# Mutating a minibinder against a TetR/AcrR family regulator

How does a small helical protein cover a greasy surface while satisfying the charges around it? The target, a TetR/AcrR family transcriptional regulator from Phyllobacteriaceae, presents helices lined with aliphatic and aromatic side chains, interspersed with acidic ones. The binder has 68 residues in three helices. All structures and binding outcomes here are computed predictions, not measurements.

Target sequence: MNDDVRRKPRQKRSREKVDKILDAVETLVTQQSLEALTTTQVAEHTGYAVGTIYQYFGNRTELLIAAEERLFERLAQHLAKEVFAVLSDPVDNAIEKLIGIYIDSAKAQPGYLQLLKFSSVNKPPGINEATVDEFTGDLIAAIIRSEAPDIGDGDLEVARKTAVGIMAPLTDRILLEKNPVIQTKLQAEMVALCESIIMRAIEAGKQ

Starting binder: SRERRRRLVQEILEILREALERGMKSFRIVFYVYLFIMIVFERTGGPSDEAKEYVEEIEEILEEARRR

The two are predicted to dock like this:
């Protein structure tokens, strides 16, 4: 193997190959079940040998995680741009605007909804759904305590658990809902519930 | 006030940093960080130029995590 071929042009060709492989994954997960997806199918879709796929990804799970992570980066960059674009002066309608942006951004990315379902079950301990819920609860608790600094620990814990138990699953449910009428109604429910959870906890803390 | 808003937003950003340090690259966490910062701004009458600075800070945090 020629080591000079491995420097600059191999790095560029490696990124191009990785992107082609991950593009194939994104396409294939829209066409079939995740359970049926194989490295052989990815190789066939790209025109690469299966050995080339294994050069970059040790197994199917690593391939799917890498595809989801690339989509995460693309979605996060897009979300920043959309937030920037909808900011008013002063800031208003945060919950409605952000939920709308989130849903529209995720829907614009083929295969992300399927990869989201995969990663919610298959990520290693410490970066799974329960840990994401923990940080979501921390964010909500920070807002509530700022508005009601004398809130009792029990009332705060109830608000935290209620918010995590409703908001996190409902966010994912909205993303996965295929019926647009139901999705729109779930989105409106999410907005109302977010407002209610926050306001009820603040009011309880002021009593 | 602007100072209370700043302290709360920095607390939210530290939660994001902790999540990313633990390897949690979750679009849901990033979405909630933006959402709650925007809620803070809405509830405090915060100006959009200040909010935009925090959007940029989030992007910097995410870029740092990507390089790790």
């Amino acid at each position: 193997m020629n080591d000079d071929v491995r420097r600059k042009p191999r790095q560029k060709r490696s990124r191009e190959k990785v992107d082609k492989i991950l593009d194939a994954v994104e396409t294939l997960v829209t066409q079939q079940s995740l359970e049926a997806l194989t490295t052989t199918q990815v190789a066939e879709h790209t025109g690469y040998a299966v050995g080339t796929i294994y050069q970059y990804f040790g197994n199917r799970t690593e391939l799917l995680i890498a595809a989801e992570e690339r989509l995460f980066e693309r979605l996060a960059q897009h979300l920043a741009k959309e937030v920037f674009a909808v900011l008013s002066d002063p800031v208003d309608n945060a919950i409605e605007k952000l939920i709308g942006i989130y849903i529209d951004s995720a829907k614009a990315q083929p295969g992300y909804l399927q990869l989201l379902k995969f990663s919610s079950v298959n990520k290693p301990p410490g970066i799974n759904e329960a840990t994401v819920d923990e940080f979501t609860g921390d964010l909500i608790a920070a807002i509530i305590r700022s508005e009601a600094p004398d809130i009792g620990d029990g009332d705060l814990e109830v608000a935290r658990k209620t918010a995590v138990g409703i908001m996190a699953p409902l966010t994912d449910r909205i993303l996965l809902e295929k019926n647009p009428v139901i999705q729109t109604k779930l989105q409106a429910e999410m907005v109302a519930l977010c407002e209610s959870i926050i306001m009820r906890a603040i009011e309880a803390g002021k009593q | 006030s602007r100072e209370r808003r700043r302290r709360l937003v920095q607390e939210i950003l530290e939660i994001l940093r902790e999540a990313l340090e633990r390897g949690m690259k979750s679009f849901r966490i990033v979405f909630y960080v933006y959402l709650f910062i925007m809620i803070v701004f809405e509830r405090t009458g915060g100006p959009s130029d200040e909010a935009k600075e925090y959007v940029e800070e989030i992007e910097e945090i995410l870029e740092e995590a990507r390089r790790r």

Each trial mutates the baseline, the best binder so far.

## 1. R22M and G46F

Binder R22 rests on target F135, and loop residue G46 grazes target P90 and V91. The binder carrying R22M and G46F roughly matches the baseline in predicted binding and is set aside. M22 keeps the F135 contact, while F46 reaches target L87 and A94 without evident benefit.

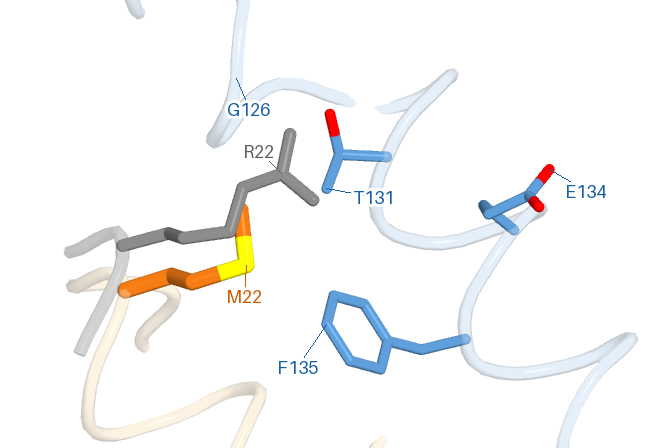
R22M near target G126, T131, E134 and F135, with the old side chain gray, the new one orange and target residues blue. The close-ups each come from a single predicted structure, whose polar contacts are dashed; the text follows the consensus of the predictions, so the two can differ.

## 2. S26V, V30Y and K52L

Binder S26 skims target F72 and V132, V30 meets F72, and K52 lies against target F84 and L87. In this variant, predicted recognition is far poorer, so the baseline stands. V26 remains peripheral, L52 keeps the lysine's partners, and Y30 shifts to target A76. Tyrosine may be too bulky here, though its effect is not isolated.

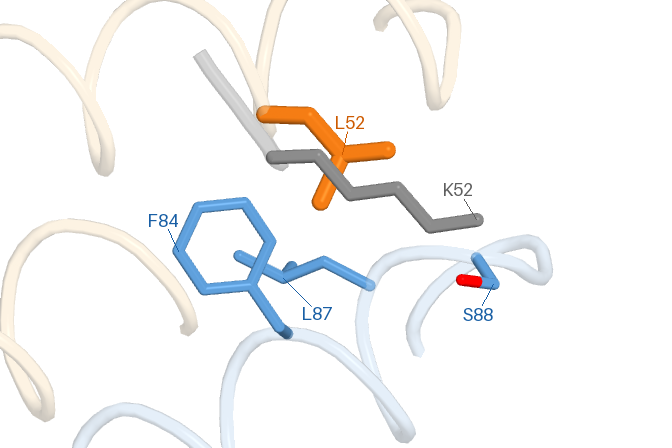
K52L beside target F84, L87 and S88.

## 3. I15E and E59P

The binder changes at I15, which touches target F135, D138 and L139, and at E59, which touches target A80. No net effect on binding is predicted, and neither mutation is kept. P59 still meets A80, and E15 holds F135 and L139 but brings a like charge near D138. The contacts do not explain why this repulsion and a helical proline are tolerated.

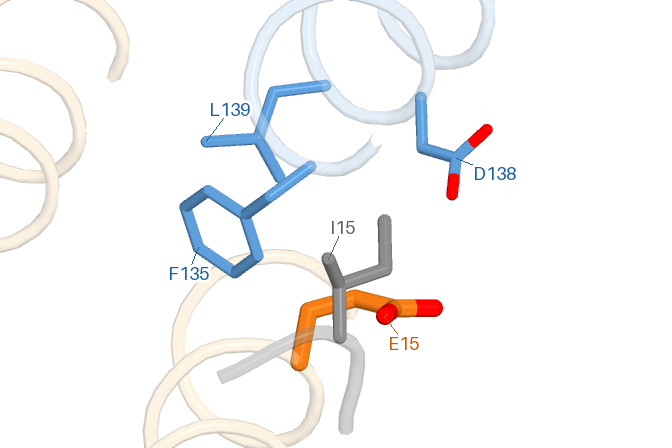
I15E among target F135, D138 and L139.

## 4. I12M and E42R

Binder I12 contacts target L139. Binder E42 sits against target V91 and D92 and hydrogen-bonds to the backbone of N93 and A94. Swapped in together, I12M and E42R boost predicted binding, and both enter the baseline.

M12 extends to target I143 as well as L139. R42 trades the backbone bonds for salt bridges with target D92 and E195, and leans on I95. A cation plausibly suits this acidic patch better than glutamate does, although methionine's longer reach may also contribute.

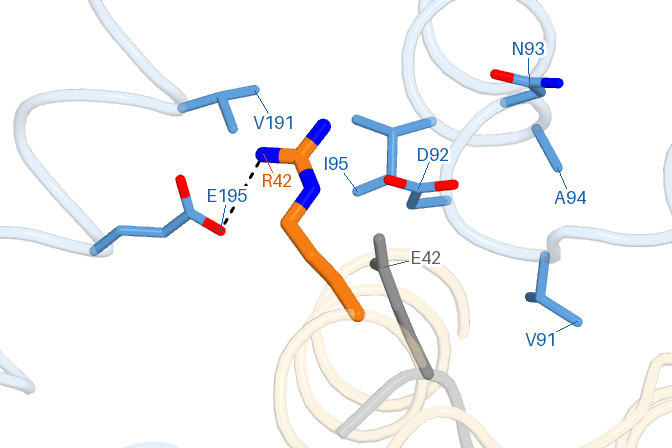
E42R with target D92, I95, E195 and their neighbors.

## 5. S26I and F41Y

Binder S26 lies at the fringe of target F72 and V132, and F41 covers target V91. The double mutant is predicted to bind about as well as the baseline, which stays. I26 finds target K123, and Y41 preserves the ring's contact with V91, suggesting that its hydroxyl adds little.

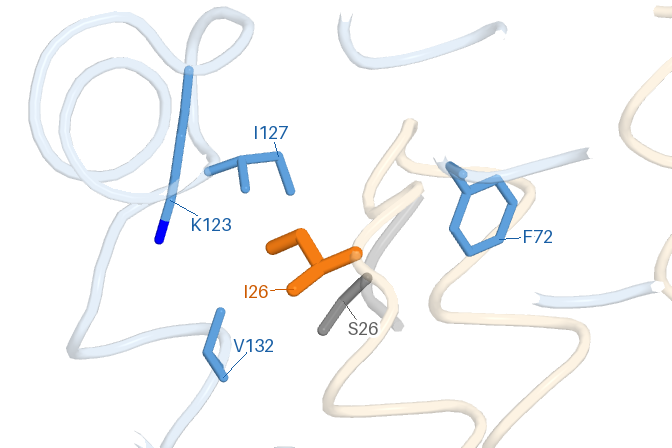
S26I near target F72, K123, I127 and V132.

## 6. R22I and F27V

Binder R22 touches target F135, while F27 nestles among target L75, A76, L79, Y102, S105 and Y112. Modelled recognition is intact in this variant, and the baseline is unchanged. I22 retains F135, and V27 contacts target F72, L75 and Y102. A smaller hydrophobe apparently suffices at position 27.

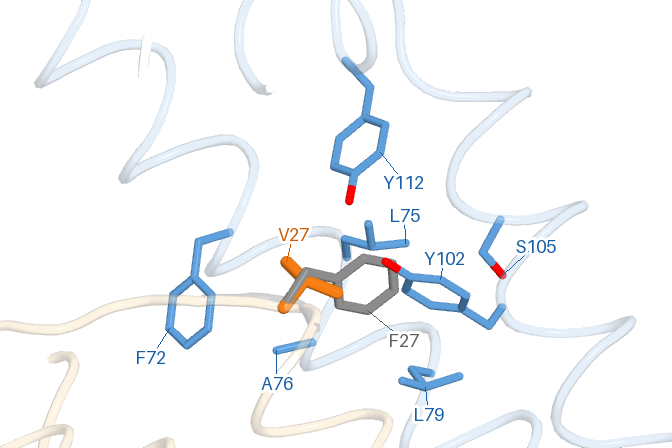
F27V amid target residues including F72, L75, Y102 and Y112.

## 7. E18R, F31M and F36L

Binder E18 touches target F135. Binder F31 contacts target L98, I99, Y102 and M190, and binder F36 contacts target L139, I140, I143, M167 and C194. Changing all three enhances computed binding, and the mutations are carried forward.

R18 only brushes F135, M31 keeps L98 and Y102, and L36 keeps L139, I140 and I143. Slimmer side chains may let helix 2 seat more comfortably, or removing a glutamate may help against an acidic target. The trial cannot separate these possibilities.

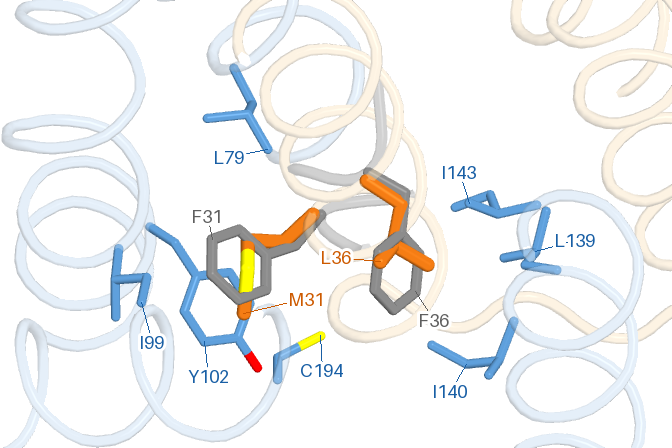
F36L and F31M with target residues including I99, Y102, L139, I140 and I143.

## 8. R18M and E59L

Binder R18 grazes target F135, and E59 meets target A80. With R18M and E59L, predicted binding is level with the baseline, so neither is adopted. M18 stays marginal, and L59 adds target Q77. A positive charge at position 18 therefore seems dispensable.

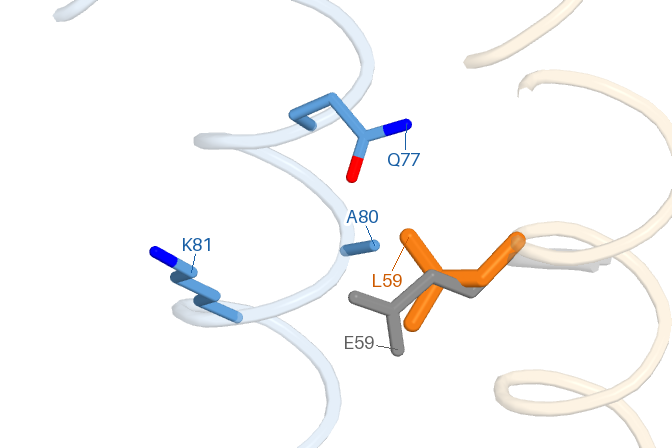
E59L beside target Q77, A80 and K81.

## 9. V30A and A51N

Binder V30 rests on target F72, and A51 on target L87. Predicted recognition is far poorer in this variant, which is dropped. No reliable complex emerges, so its contacts are unknown. Alanine may leave a gap beside F72, or asparagine may force a polar amide against L87.

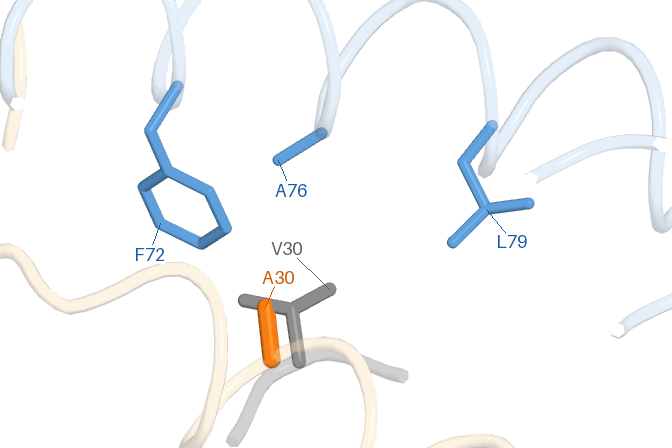
V30A with target F72, A76 and L79.

## 10. A19F, R28I and L36R

Binder A19 touches target F135, and L36 sits among target L139, I140 and I143. Binder R28 forms a salt bridge with target D172, contacts T171 and hydrogen-bonds to the A168 backbone. Together, the mutations severely impair predicted binding and are discarded.

The binder cannot be placed with confidence. Isoleucine cannot reproduce R28's polar bonds, and R36 would bring charge into a hydrophobic cluster. Either could be costly, as could the bulk of F19.

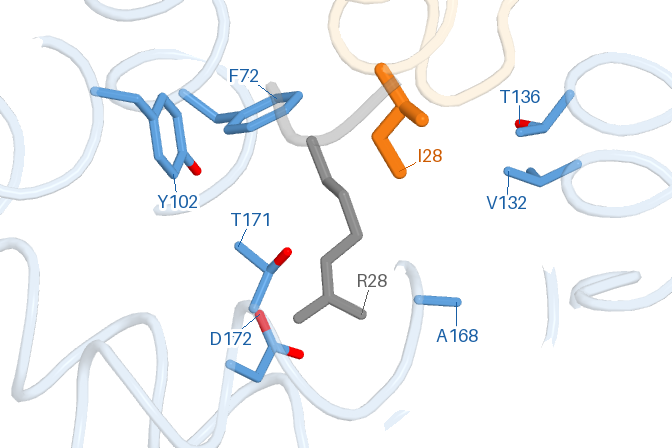
R28I with target A168, T171, D172 and surrounding residues.

## 11. F41Y, S48A and E59L

Binder F41 and E59 touch target V91 and A80, respectively. Binder S48 contacts target L87 and hydrogen-bonds to the D89 and V91 backbone. The changes have no net effect on modelled binding and are not retained. Y41 and L59 keep the same partners, while A48 bonds to D89 through its own backbone, perhaps offsetting the lost hydroxyl.

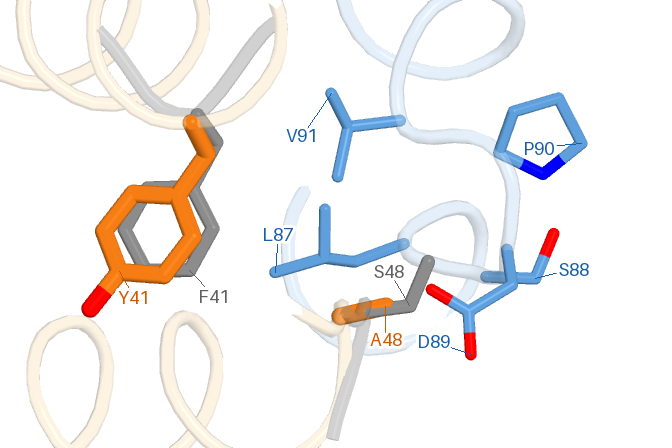
S48A and F41Y along target L87 through V91.

## 12. M24L, P47D and E63A

Binder M24 lies against target I127, T131, V132 and F135. Binder P47 has no stable partner, and E63 skims target Q77. Introducing the three mutations leaves predicted binding about the same, and the baseline holds. L24 preserves the methionine's contacts, D47 scarcely reaches target D89, and A63 is free. The substitutions appear either conservative or peripheral.

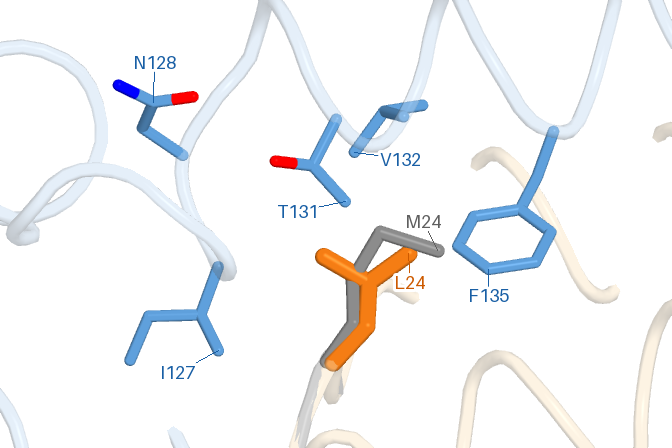
M24L near target I127, N128, T131, V132 and F135.

## 13. I15N, I29P and Y32A

Binder I15 contacts target F135, D138 and L139, and I29 also meets F135. Binder Y32 lies against target T136 and M167, hydrogen-bonding to T171 and the M167 backbone. The triple mutant falls far below the baseline in predicted binding and is rejected.

Its bound arrangement is uncertain. Loss of the tyrosine anchor and distortion of helix 2 by proline are both plausible causes. N15 is a weaker suspect, since polar E15 is tolerated in trial 3.

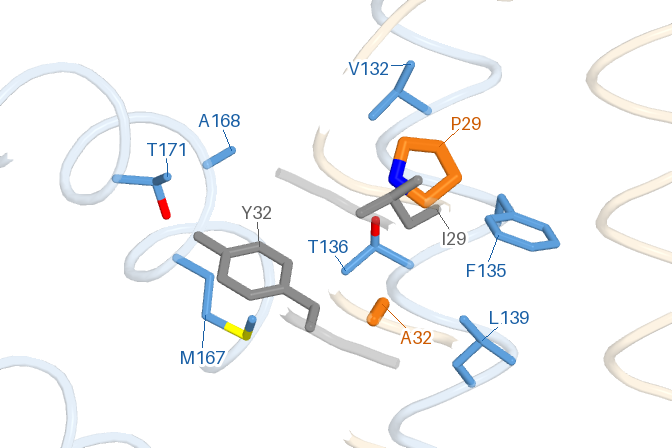
Y32A and I29P with target residues including F135, T136, M167 and T171.

## 14. R18Y, A19W and Y34T

Binder A19 touches target F135, which R18 only brushes, and Y34 spans target L79, A80, V83 and L98. Predicted recognition is poorer, so the baseline remains. Y18 has no steady partner, while W19 adds target T131, E134 and a hydrogen bond to D138. T34 bonds to target Y102 but vacates the tyrosine's patch. That lost packing may outweigh the gains, though crowding by W19 is also possible.

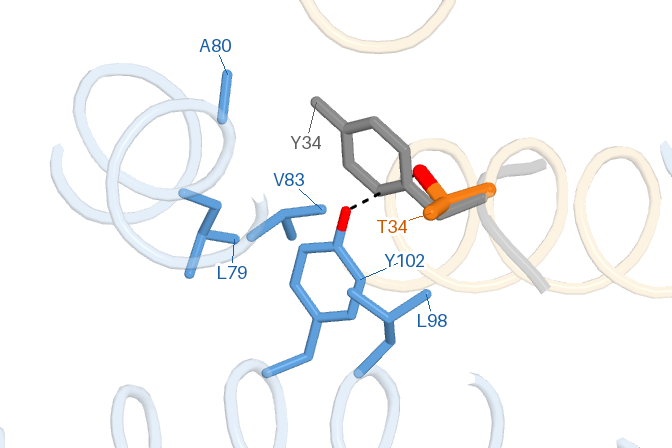
Y34T among target L79, A80, V83, L98 and Y102.

## 15. L8Y and R43G

Binder L8 contacts target A142, I143 and S146, and R43 forms a salt bridge with target E147. A large impairment in computed binding follows these mutations, and neither is kept. Y8 retains only S146, and G43 loses the bridge. Poorer packing, lost charge pairing and glycine's tendency to loosen helices could each contribute.

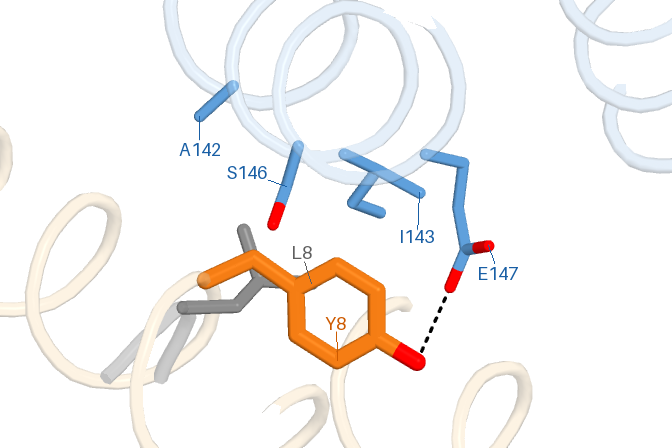
L8Y beside target A142, I143, S146 and E147.

## 16. F27L and V33A

Binder F27 occupies a pocket that includes target L75, L79, Y102 and Y112, and V33 touches target L139. Swapping in F27L and V33A does not appreciably alter predicted binding, so the baseline stays. L27 keeps most of the pocket and adds target F72, while A33 hardly reaches L139. As in trial 6, position 27 seems not to need a ring.

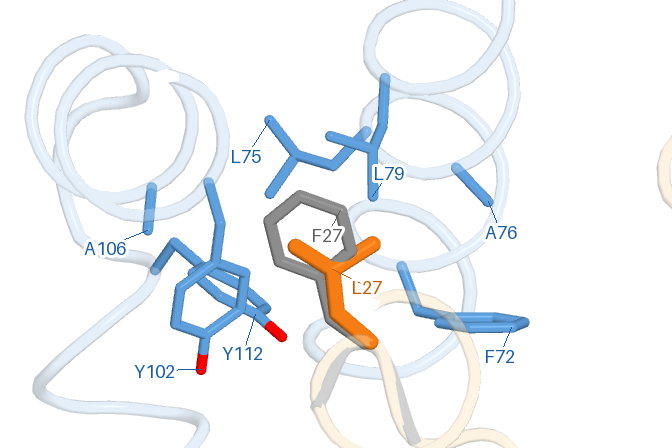
F27L amid target residues including F72, L75, L79 and Y102.

## 17. K25I, K52M and E63Q

Binder K25 contacts target E69 and F72 and pairs with E73. Binder K52 lies on target F84 and L87, and E63 grazes target Q77. This variant underperforms the baseline in predicted binding and is set aside.

I25 keeps only F72, M52 retains its partners, and Q63 makes no lasting contact. The lost salt bridge is a likely cause. However, both variants lacking K52 fare worse, so that lysine may matter too.

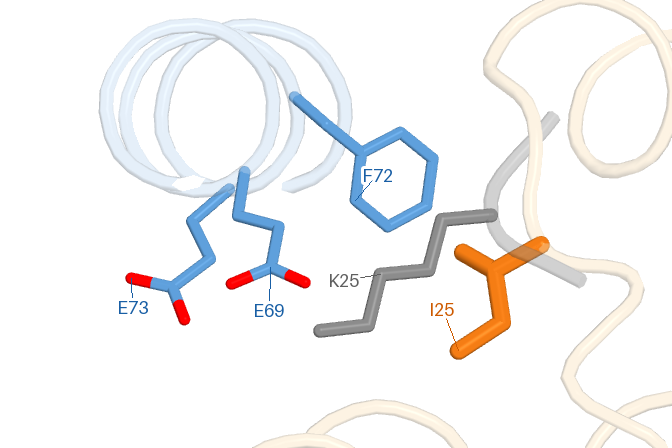
K25I near target E69, F72 and E73.

## The resulting design and what the target favors

The best design carries I12M, E18R, F31M, F36L and E42R. It is predicted to bind far better than the start, with a confidently modelled interface.

Final binder: SRERRRRLVQEMLEILRRALERGMKSFRIVMYVYLLIMIVFRRTGGPSDEAKEYVEEIEEILEEARRR

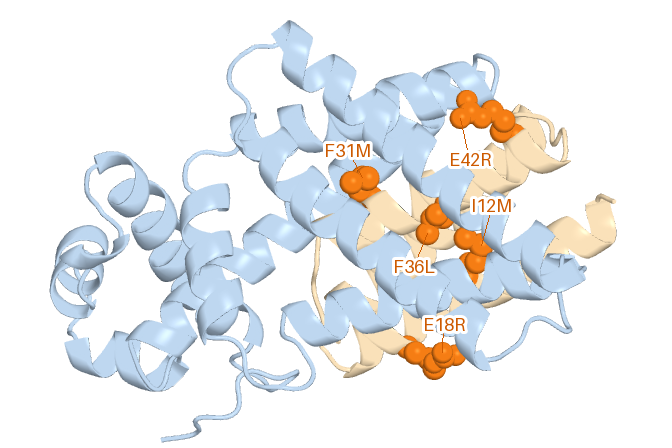
The final complex, with the target pale blue, the binder pale orange and side chains that differ from the start as orange spheres.

The predictions favor a hydrophobic face on binder helix 2: valine at 30, medium-sized side chains at 31 and 36, and tyrosines at 32 and 34. On the flanking helices, binder L8 and M12 cover target I143, and small A51 fits against target L87. Binder position 27 accepts several hydrophobes, and 18, 22 and 59 are permissive.

They also favor cations facing the target's acids: binder K25 with target E73, R28 with D172, R42 with D92 and E195, and R43 with E147. Variants fare worse in the predictions when they remove these pairs, shrink the tyrosines, resize V30, enlarge L8 or A19, put polar groups at 36 or 51, or place proline or glycine in helix 2. Because every mutation is tested alongside others, each of these preferences remains an inference.